# Side-chain changes in a minibinder against an antibiotic biosynthesis monooxygenase

The target is an alphaproteobacterial antibiotic biosynthesis monooxygenase, possibly a single domain of the full protein.

Target sequence: MPAFTVLAIHRVKAGMRATWAELATVNAEAARSEPGCLQFDVVLSDEEPNMAFLVEMYVDRAAWDAHLQKPYCRSFMSAIETMLVDRTRMLGGRVET

The starting binder has 87 residues: MTREEYREALEEALESLDGEEPVDDIEVIVTVNEDQFVFIGIDEDGSVFLLSLDRETGEIFMGSPKGISFADLLRKAIEFIDEYFAQ

Computed backbone of the complex, before any changes:
Amino acid sequence: MPAFTVLAIHRVKAGMRATWAELATVNAEAARSEPGCLQFDVVLSDEEPNMAFLVEMYVDRAAWDAHLQKPYCRSFMSAIETMLVDRTRMLGGRVET
Amino acid sequence: MTREEYREALEEALESLDGEEPVDDIEVIVTVNEDQFVFIGIDEDGSVFLLSLDRETGEIFMGSPKGISFADLLRKAIEFIDEYFAQ
Repeated sequence: MPAFTVLAIHRVKAGMRATWAELATVNAEAARSEPGCLQFDVVLSDEEPNMAFLVEMYVDRAAWDAHLQKPYCRSFMSAIETMLVDRTRMLGGRVET
Repeated sequence: MTREEYREALEEALESLDGEEPVDDIEVIVTVNEDQFVFIGIDEDGSVFLLSLDRETGEIFMGSPKGISFADLLRKAIEFIDEYFAQ
């Protein structure tokens, strides 16, 4: 089955991206120990200084749902809620080659 | 959960850090929602300390990219809990 993929696109308020990145790193390091998490990357846009992304891959949708319930994920989401202009999630299956 | 239960959880975490050096001059940002009390400490170098307290279970999460003591942030969290429930 294709890996369940999440692209979380964050538009961060001016001056807050470095703080966002450190908070996202705490979440990412904990997430990588989850049995169903295949990949969790924190990415800063080179072209857009306030844009940043999470690229996440899980064995299935249920593994992503389990991640969302983790204390470190809930804490990350709560911590950043006032740092964001907006956020979009796109969900998909990784094309295997 | 009650104020005393939250305080006890935070105090227990603080006691486990006995003898650790404080992190001076931290800025603290507090976010409260229906699920959590969240305390973000920011030191003078811009490094972050994330401390959260689950409102349903009392579970504490502490995380930082930098391996520094949470003692000062925990003390500020205890003060906040006292003030929050004093209303």

The target site is helical and draws on two stretches, Met16 to Val26 and Pro71 to Met83. It mixes nonpolar residues such as Leu23, Val26 and Ala79 with polar ones such as Glu22, Arg74 and Ser75. The binder meets it with four strands and a loop.

All structures here are predicted, and all binding outcomes are computed from them, not measured. Each step changes the binder and is compared with the parent, the best design so far.

## Step 1: Asparagine in place of Asp54 and Pro65

With asparagine in place of both Asp54 and Pro65, predicted binding is much weaker. In the parent, Asp54 on strand 3 forms a salt bridge with target Arg74, and Pro65 in the loop rests against target Glu22 and Val26. Asparagine has neither the charge of one nor the nonpolar ring of the other. No reliable complex emerges, and either change could be responsible.

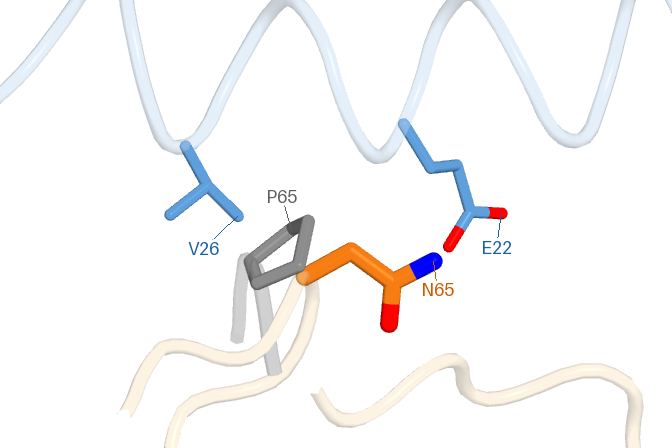
Asparagine in place of Pro65, laid onto the parent's pose near target Glu22 and Val26, with the old side chain gray, the new one orange and target residues blue. Only one of the repeated predictions is pictured each time, with dashes for its possible hydrogen bonds; the discussion ignores those that don't recur across predictions.

## Step 2: Glycine in place of Gln36

Glycine in place of Gln36 is computed to be strongly unfavorable. The glutamine, on strand 2, lies against target Arg74 and hydrogen-bonds to both the side chain and backbone of target Ser75. Glycine removes that reach and tends to loosen a strand, either of which could explain why the binder's placement becomes uncertain.

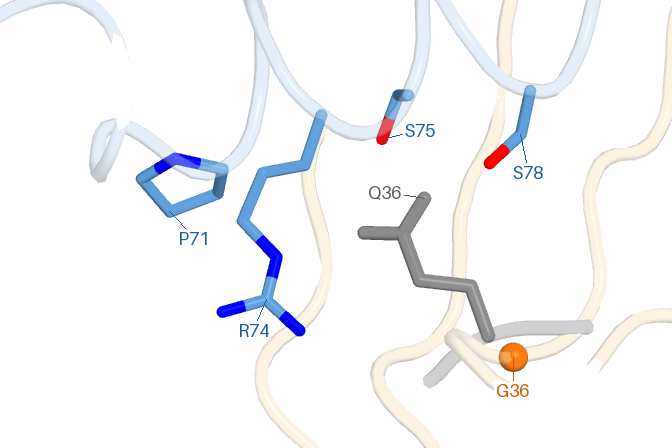
Glycine in place of Gln36, with target Pro71, Arg74, Ser75 and Ser78.

## Step 3: Glutamate in place of Gln36, isoleucine in place of Val48, alanine in place of Pro65

Glutamate at 36, isoleucine at 48 and alanine at 65 make a far poorer predicted binder. Glutamate lacks the amide that can donate a hydrogen bond to target Ser75. Isoleucine adds bulk on strand 3, where Val48 meets target Glu22 and Leu23, while alanine offers less packing surface than proline. Without a dependable pose, these effects cannot be separated.

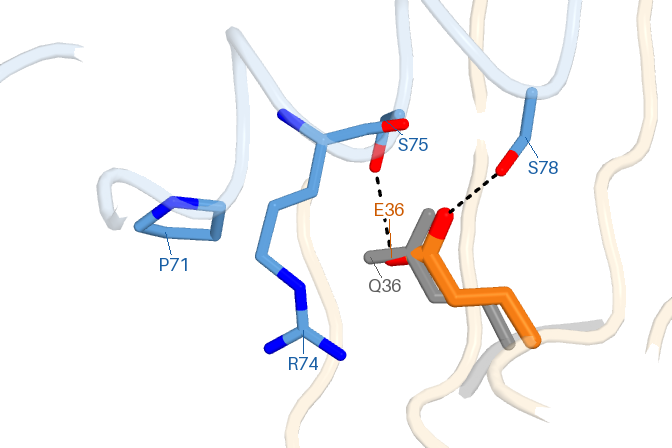
Glutamate in place of Gln36, with target Pro71, Arg74, Ser75 and Ser78.

## Step 4: Alanine in place of Ser47, histidine in place of Ser52

Alanine at 47 and histidine at 52, both on strand 3, leave predicted binding much weaker. Ser47 only grazes target Glu22, whereas Ser52 hydrogen-bonds to target Ser75. A histidine ring may not fit where a small hydroxyl does, but the pose is unresolved and neither change is tested alone.

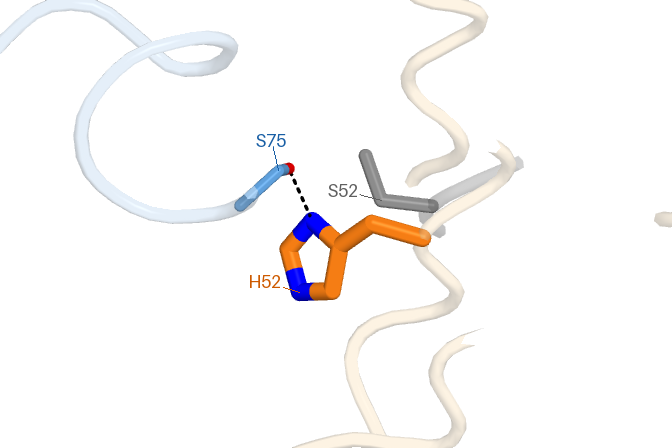
Histidine in place of Ser52, with target Ser75.

## Step 5: Threonine in place of Ile40, glycine in place of Asp54

With threonine at 40 and glycine at 54, predicted binding is about the same. Ile40 on strand 2 packs against target Leu23 and Ala79, which the smaller threonine scarcely reaches. Glycine gives up the salt bridge to target Arg74, but binder Asp35 forms one instead. Binder Gln36 also gains a hydrogen bond to the backbone of target Pro71, and binder Val38 shifts from target Ala79 to Ser75. These new contacts may offset the losses. The starting design remains the parent.

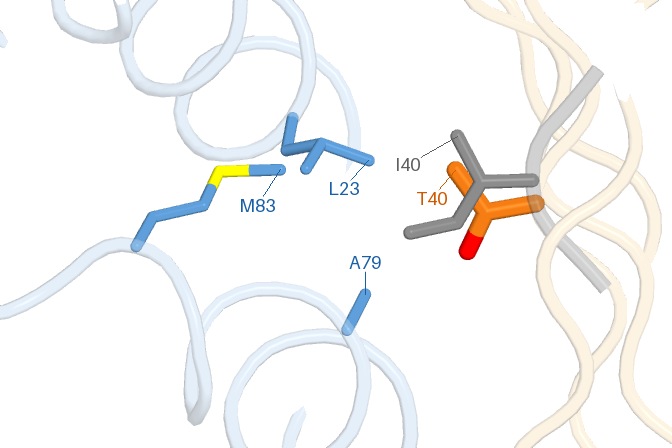
Threonine in place of Ile40, with target Leu23, Ala79 and Met83.

## Step 6: Threonine in place of Pro65

Threonine in place of Pro65 is computed to be strongly favorable. Proline packs against target Glu22 and Val26 but cannot donate a hydrogen bond. Threonine packs against target Glu22 and Thr25 and also hydrogen-bonds to the glutamate. Its combination of hydroxyl and methyl groups appears to suit this partly polar patch. This design becomes the parent.

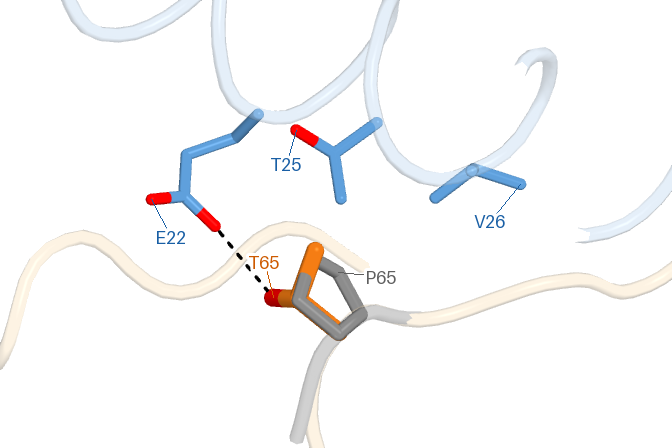
Threonine in place of Pro65, with target Glu22, Thr25 and Val26.

## Step 7: Aspartate in place of Ser47, tyrosine in place of Phe61, proline in place of Thr65

Aspartate at 47, tyrosine at 61 and proline at 65 give much weaker predicted binding. Aspartate puts a negative charge near target Glu22, while proline loses the hydrogen bond to it and contacts only target Val26. On strand 4, Phe61 touches target Val26, Pro71, Tyr72 and Ser75, but tyrosine keeps only Val26 and Tyr72. Undoing step 6 probably contributes, and the other changes may add to the cost.

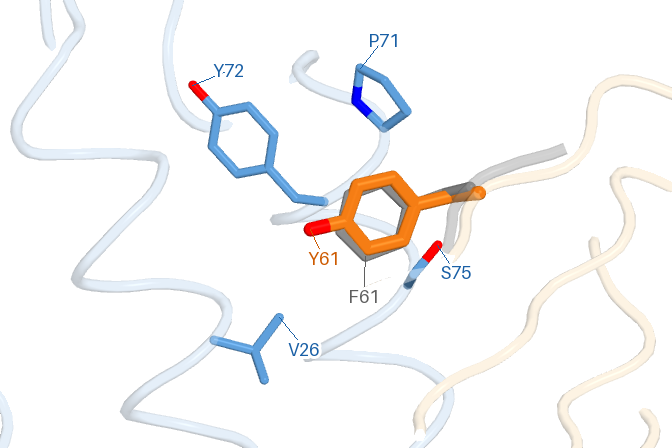
Tyrosine in place of Phe61, with target Val26, Pro71, Tyr72 and Ser75.

## Step 8: Phenylalanine in place of Ile40, glutamate in place of Val48, tyrosine in place of Phe61

The combination of phenylalanine at 40, glutamate at 48 and tyrosine at 61 is computed to be highly unfavorable. Ile40 and Val48 both cover target Leu23. Phenylalanine could crowd that patch, and glutamate would bring a like charge toward target Glu22. Tyrosine again adds a hydroxyl to a packing ring. No trustworthy pose is available to distinguish these possibilities.

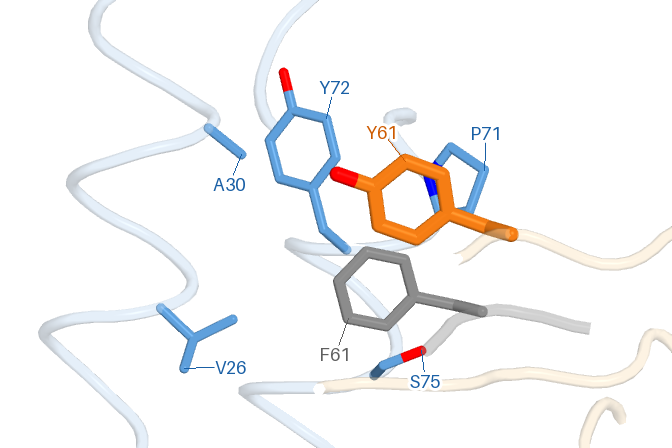
Tyrosine in place of Phe61, with target Val26, Ala30, Pro71, Tyr72 and Ser75.

## Step 9: Arginine in place of Gly63

Arginine in place of Gly63 makes a much poorer predicted binder. The glycine, on strand 4, just brushes target Val26, and the variant has no well-defined placement. A long, charged side chain probably fits badly beside that nonpolar residue. A position with little contact can still matter for the room it leaves.

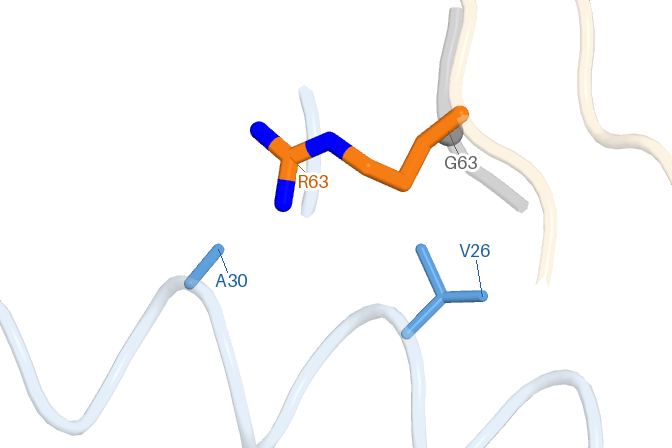
Arginine in place of Gly63, with target Val26 and Ala30.

## Step 10: Threonine in place of Asn33, glutamate in place of Gln36, histidine in place of Ser47

Threonine at 33, glutamate at 36 and histidine at 47 leave predicted binding essentially unchanged. On strand 1, threonine loses the hydrogen bonds that Asn33 makes to target Ser78 and Glu81. Glutamate keeps this parent's hydrogen bond from position 36 to target Ser78, adds one to target Ser75, and both packs and forms a salt bridge with target Arg74. Histidine, like serine, hardly meets target Glu22.

Gains and losses plausibly cancel, and the parent is retained. Glutamate at 36 can evidently be accommodated, which cautions against blaming it alone for step 3.

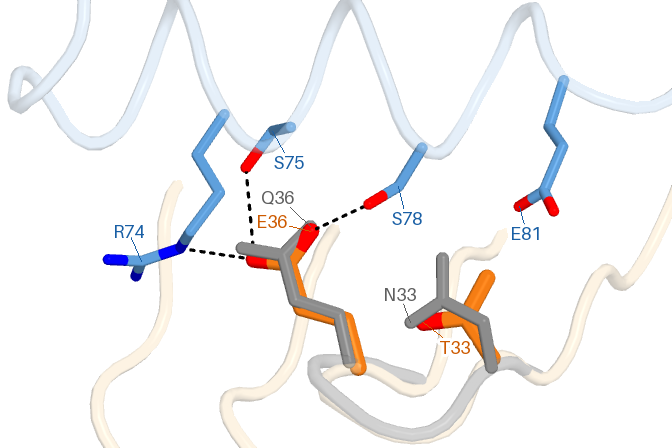
Glutamate in place of Gln36 and threonine in place of Asn33, with target Arg74, Ser75, Ser78 and Glu81.

## Step 11: Leucine in place of Gln36, tyrosine in place of Val38

With leucine at 36 and tyrosine at 38, predicted binding is far weaker. Leucine cannot keep the hydrogen bond to target Ser78. Val38, also on strand 2, sits against target Ser78 and Ala79, whose short side chains may bring the helix too close for a tyrosine ring. The pose is uncertain, so crowding remains an inference.

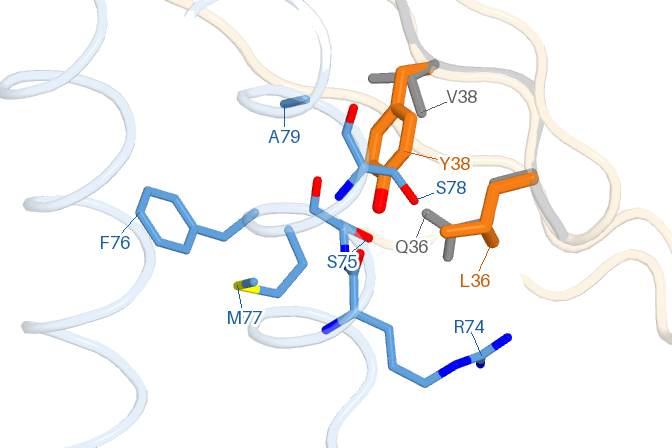
Tyrosine in place of Val38 and leucine in place of Gln36, laid onto the parent's pose beside target Arg74 through Ala79.

## Step 12: Serine in place of Gln36, glutamine in place of Phe61, tyrosine in place of Gly63

Serine at 36, glutamine at 61 and tyrosine at 63 are together computed to be very unfavorable. Serine may be too short to reach target Ser78, and glutamine removes the ring that lies among target Val26, Pro71 and Tyr72. Tyrosine adds bulk at 63, as arginine does in step 9. Any of these could account for the lack of a credible complex.

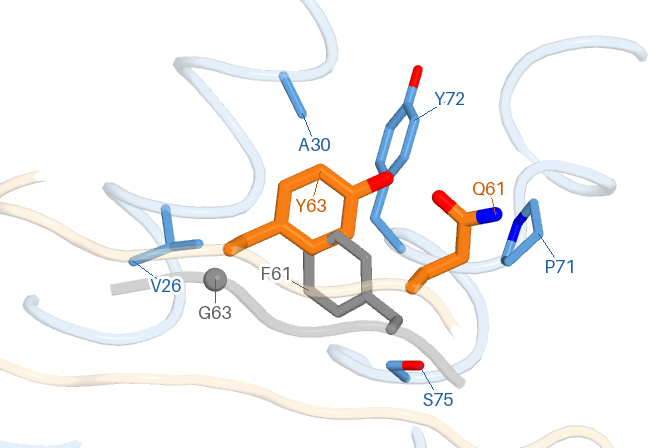
Glutamine in place of Phe61 and tyrosine in place of Gly63, with target Val26, Ala30, Pro71, Tyr72 and Ser75.

## Step 13: Tryptophan in place of Leu50, tyrosine in place of Ser52, asparagine in place of Thr65

Tryptophan at 50, tyrosine at 52 and asparagine at 65 yield a far poorer predicted binder. Leu50 on strand 3 fits against target Leu23, Ser75 and Ala79, and nearby Ser52 hydrogen-bonds to that same serine. Two large rings could hold the strand away from the helix, while asparagine may not reproduce threonine's contacts with target Glu22 and Thr25. The prediction settles on no pose that would show which matters.

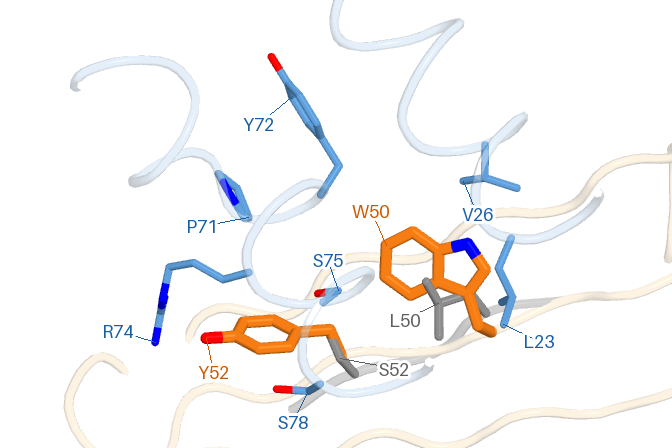
Tryptophan in place of Leu50 and tyrosine in place of Ser52, laid onto the parent's pose near target Leu23, Val26, Tyr72 and Ser75.

## Step 14: Valine in place of Ile40, methionine in place of Phe49

Predicted binding is stronger with valine at 40 and methionine at 49. Valine keeps the contact with target Leu23 but loses target Ala79. Position 49 on strand 3 has no consistent target contact before or after. Elsewhere, binder Gln36 gains a hydrogen bond to target Ser75. The strands may settle a little differently, but the contacts do not clearly explain the gain or assign it to one change. Both pass into the new parent.

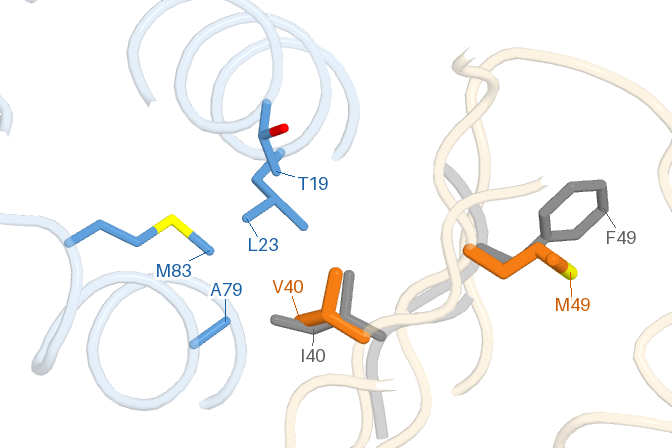
Valine in place of Ile40 and methionine in place of Phe49, with target Thr19, Leu23, Ala79 and Met83.

## Step 15: Glutamate in place of Asp24, methionine in place of Gln36, valine in place of Ile60

Glutamate at 24, methionine at 36 and valine at 60 make a better predicted binder. Neither position 24, in a loop, nor position 60, on strand 4, steadily touches the target. Methionine gives up glutamine's hydrogen bonds to target Ser75 and Ser78 and packs against target Arg74 and Ser75. Its flexible, unbranched chain may suit the nonpolar stem of the arginine.

Binder Ile42 also gains contact with target Thr19 as binder Val48 loses it, and binder Phe61 regains target Pro71 and Ser75. No single change can be credited, and all three are carried forward in the new parent.

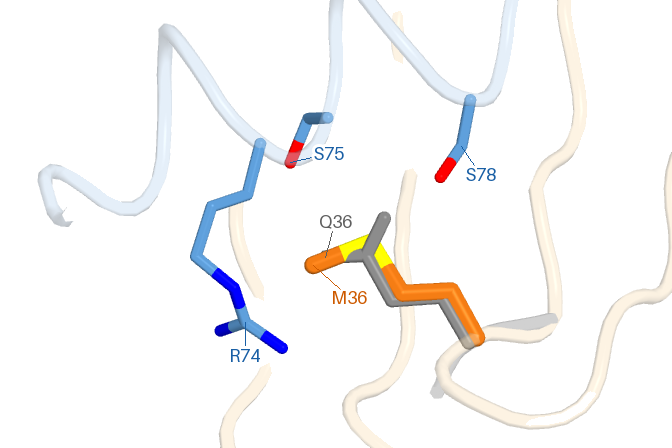
Methionine in place of Gln36, with target Arg74, Ser75 and Ser78.

## Step 16: Alanine in place of Thr31

Alanine in place of Thr31 is computed to be strongly unfavorable. The threonine, on strand 1, leans on target Glu81, and without it the complex is no longer reliably placed. Lost packing may be the cause, though alanine also supports a strand less well than a β-branched residue does.

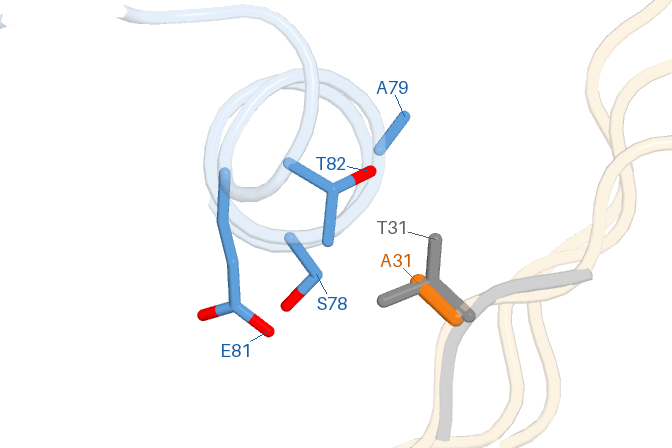
Alanine in place of Thr31, laid onto the parent's pose near target Ser78, Ala79, Glu81 and Thr82.

## Step 17: Tryptophan in place of Phe61

Tryptophan in place of Phe61 is computed to be roughly neutral. Both rings contact target Val26, Pro71, Tyr72 and Ser75. The patch seems to have room for a larger aromatic group without rewarding it, so size alone is unlikely to explain the earlier tyrosine variants. The parent keeps phenylalanine.

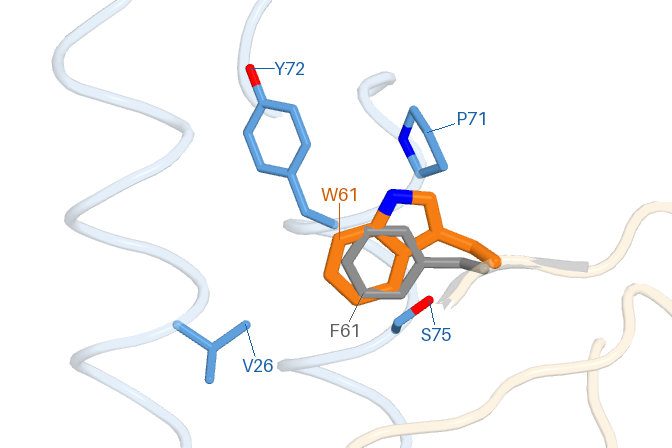
Tryptophan in place of Phe61, with target Val26, Pro71, Tyr72 and Ser75.

## The resulting design

The best design is that of step 15, a far better predicted binder than the start, with a confidently modelled interface. It carries Glu24, Met36, Val40, Met49, Val60 and Thr65.

Final sequence: MTREEYREALEEALESLDGEEPVEDIEVIVTVNEDMFVFVGIDEDGSVMLLSLDRETGEVFMGSTKGISFADLLRKAIEFIDEYFAQ

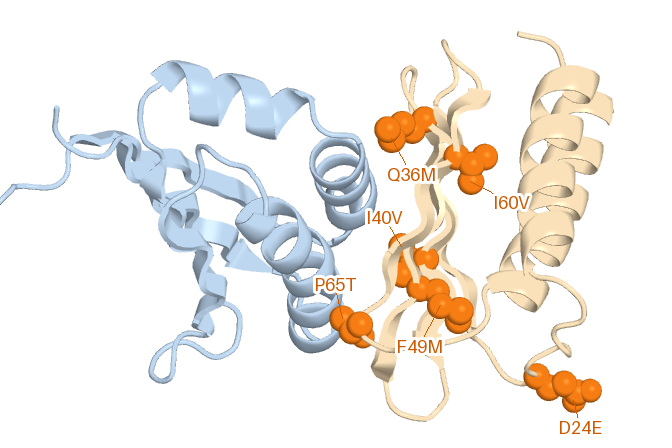
The whole final complex, with the target pale blue, the binder pale orange and side chains that differ from the start as orange spheres.

## What this target wants from a binder

The predictions favor a center of modest nonpolar side chains. Binder Val40, Val48 and Leu50 cover target Leu23, flanked by Val38 against target Ala79 and Ile42 against target Thr19. Binder position 61 suits phenylalanine or tryptophan among target Val26, Pro71 and Tyr72.

Around this center, the clearest predicted gain comes from threonine at 65, which hydrogen-bonds to target Glu22. Binder Thr31 packs against target Glu81, Asn33 hydrogen-bonds to target Ser78 and Glu81, and Ser52 to target Ser75. An acidic partner for target Arg74 appears useful, although binder Asp35 can stand in for Asp54. Position 36 seems to need a long, unbranched chain reaching target Arg74 and Ser75: methionine in the best design, with glutamine and glutamate also accommodated.

Single changes argue against glycine at 36, alanine at 31 and arginine at 63. More tentatively, since the evidence comes from combined changes, the predictions disfavor rings at 38, 40, 50, 52 and 63, tyrosine or glutamine at 61, and acidic side chains at 47 or 48, near target Glu22.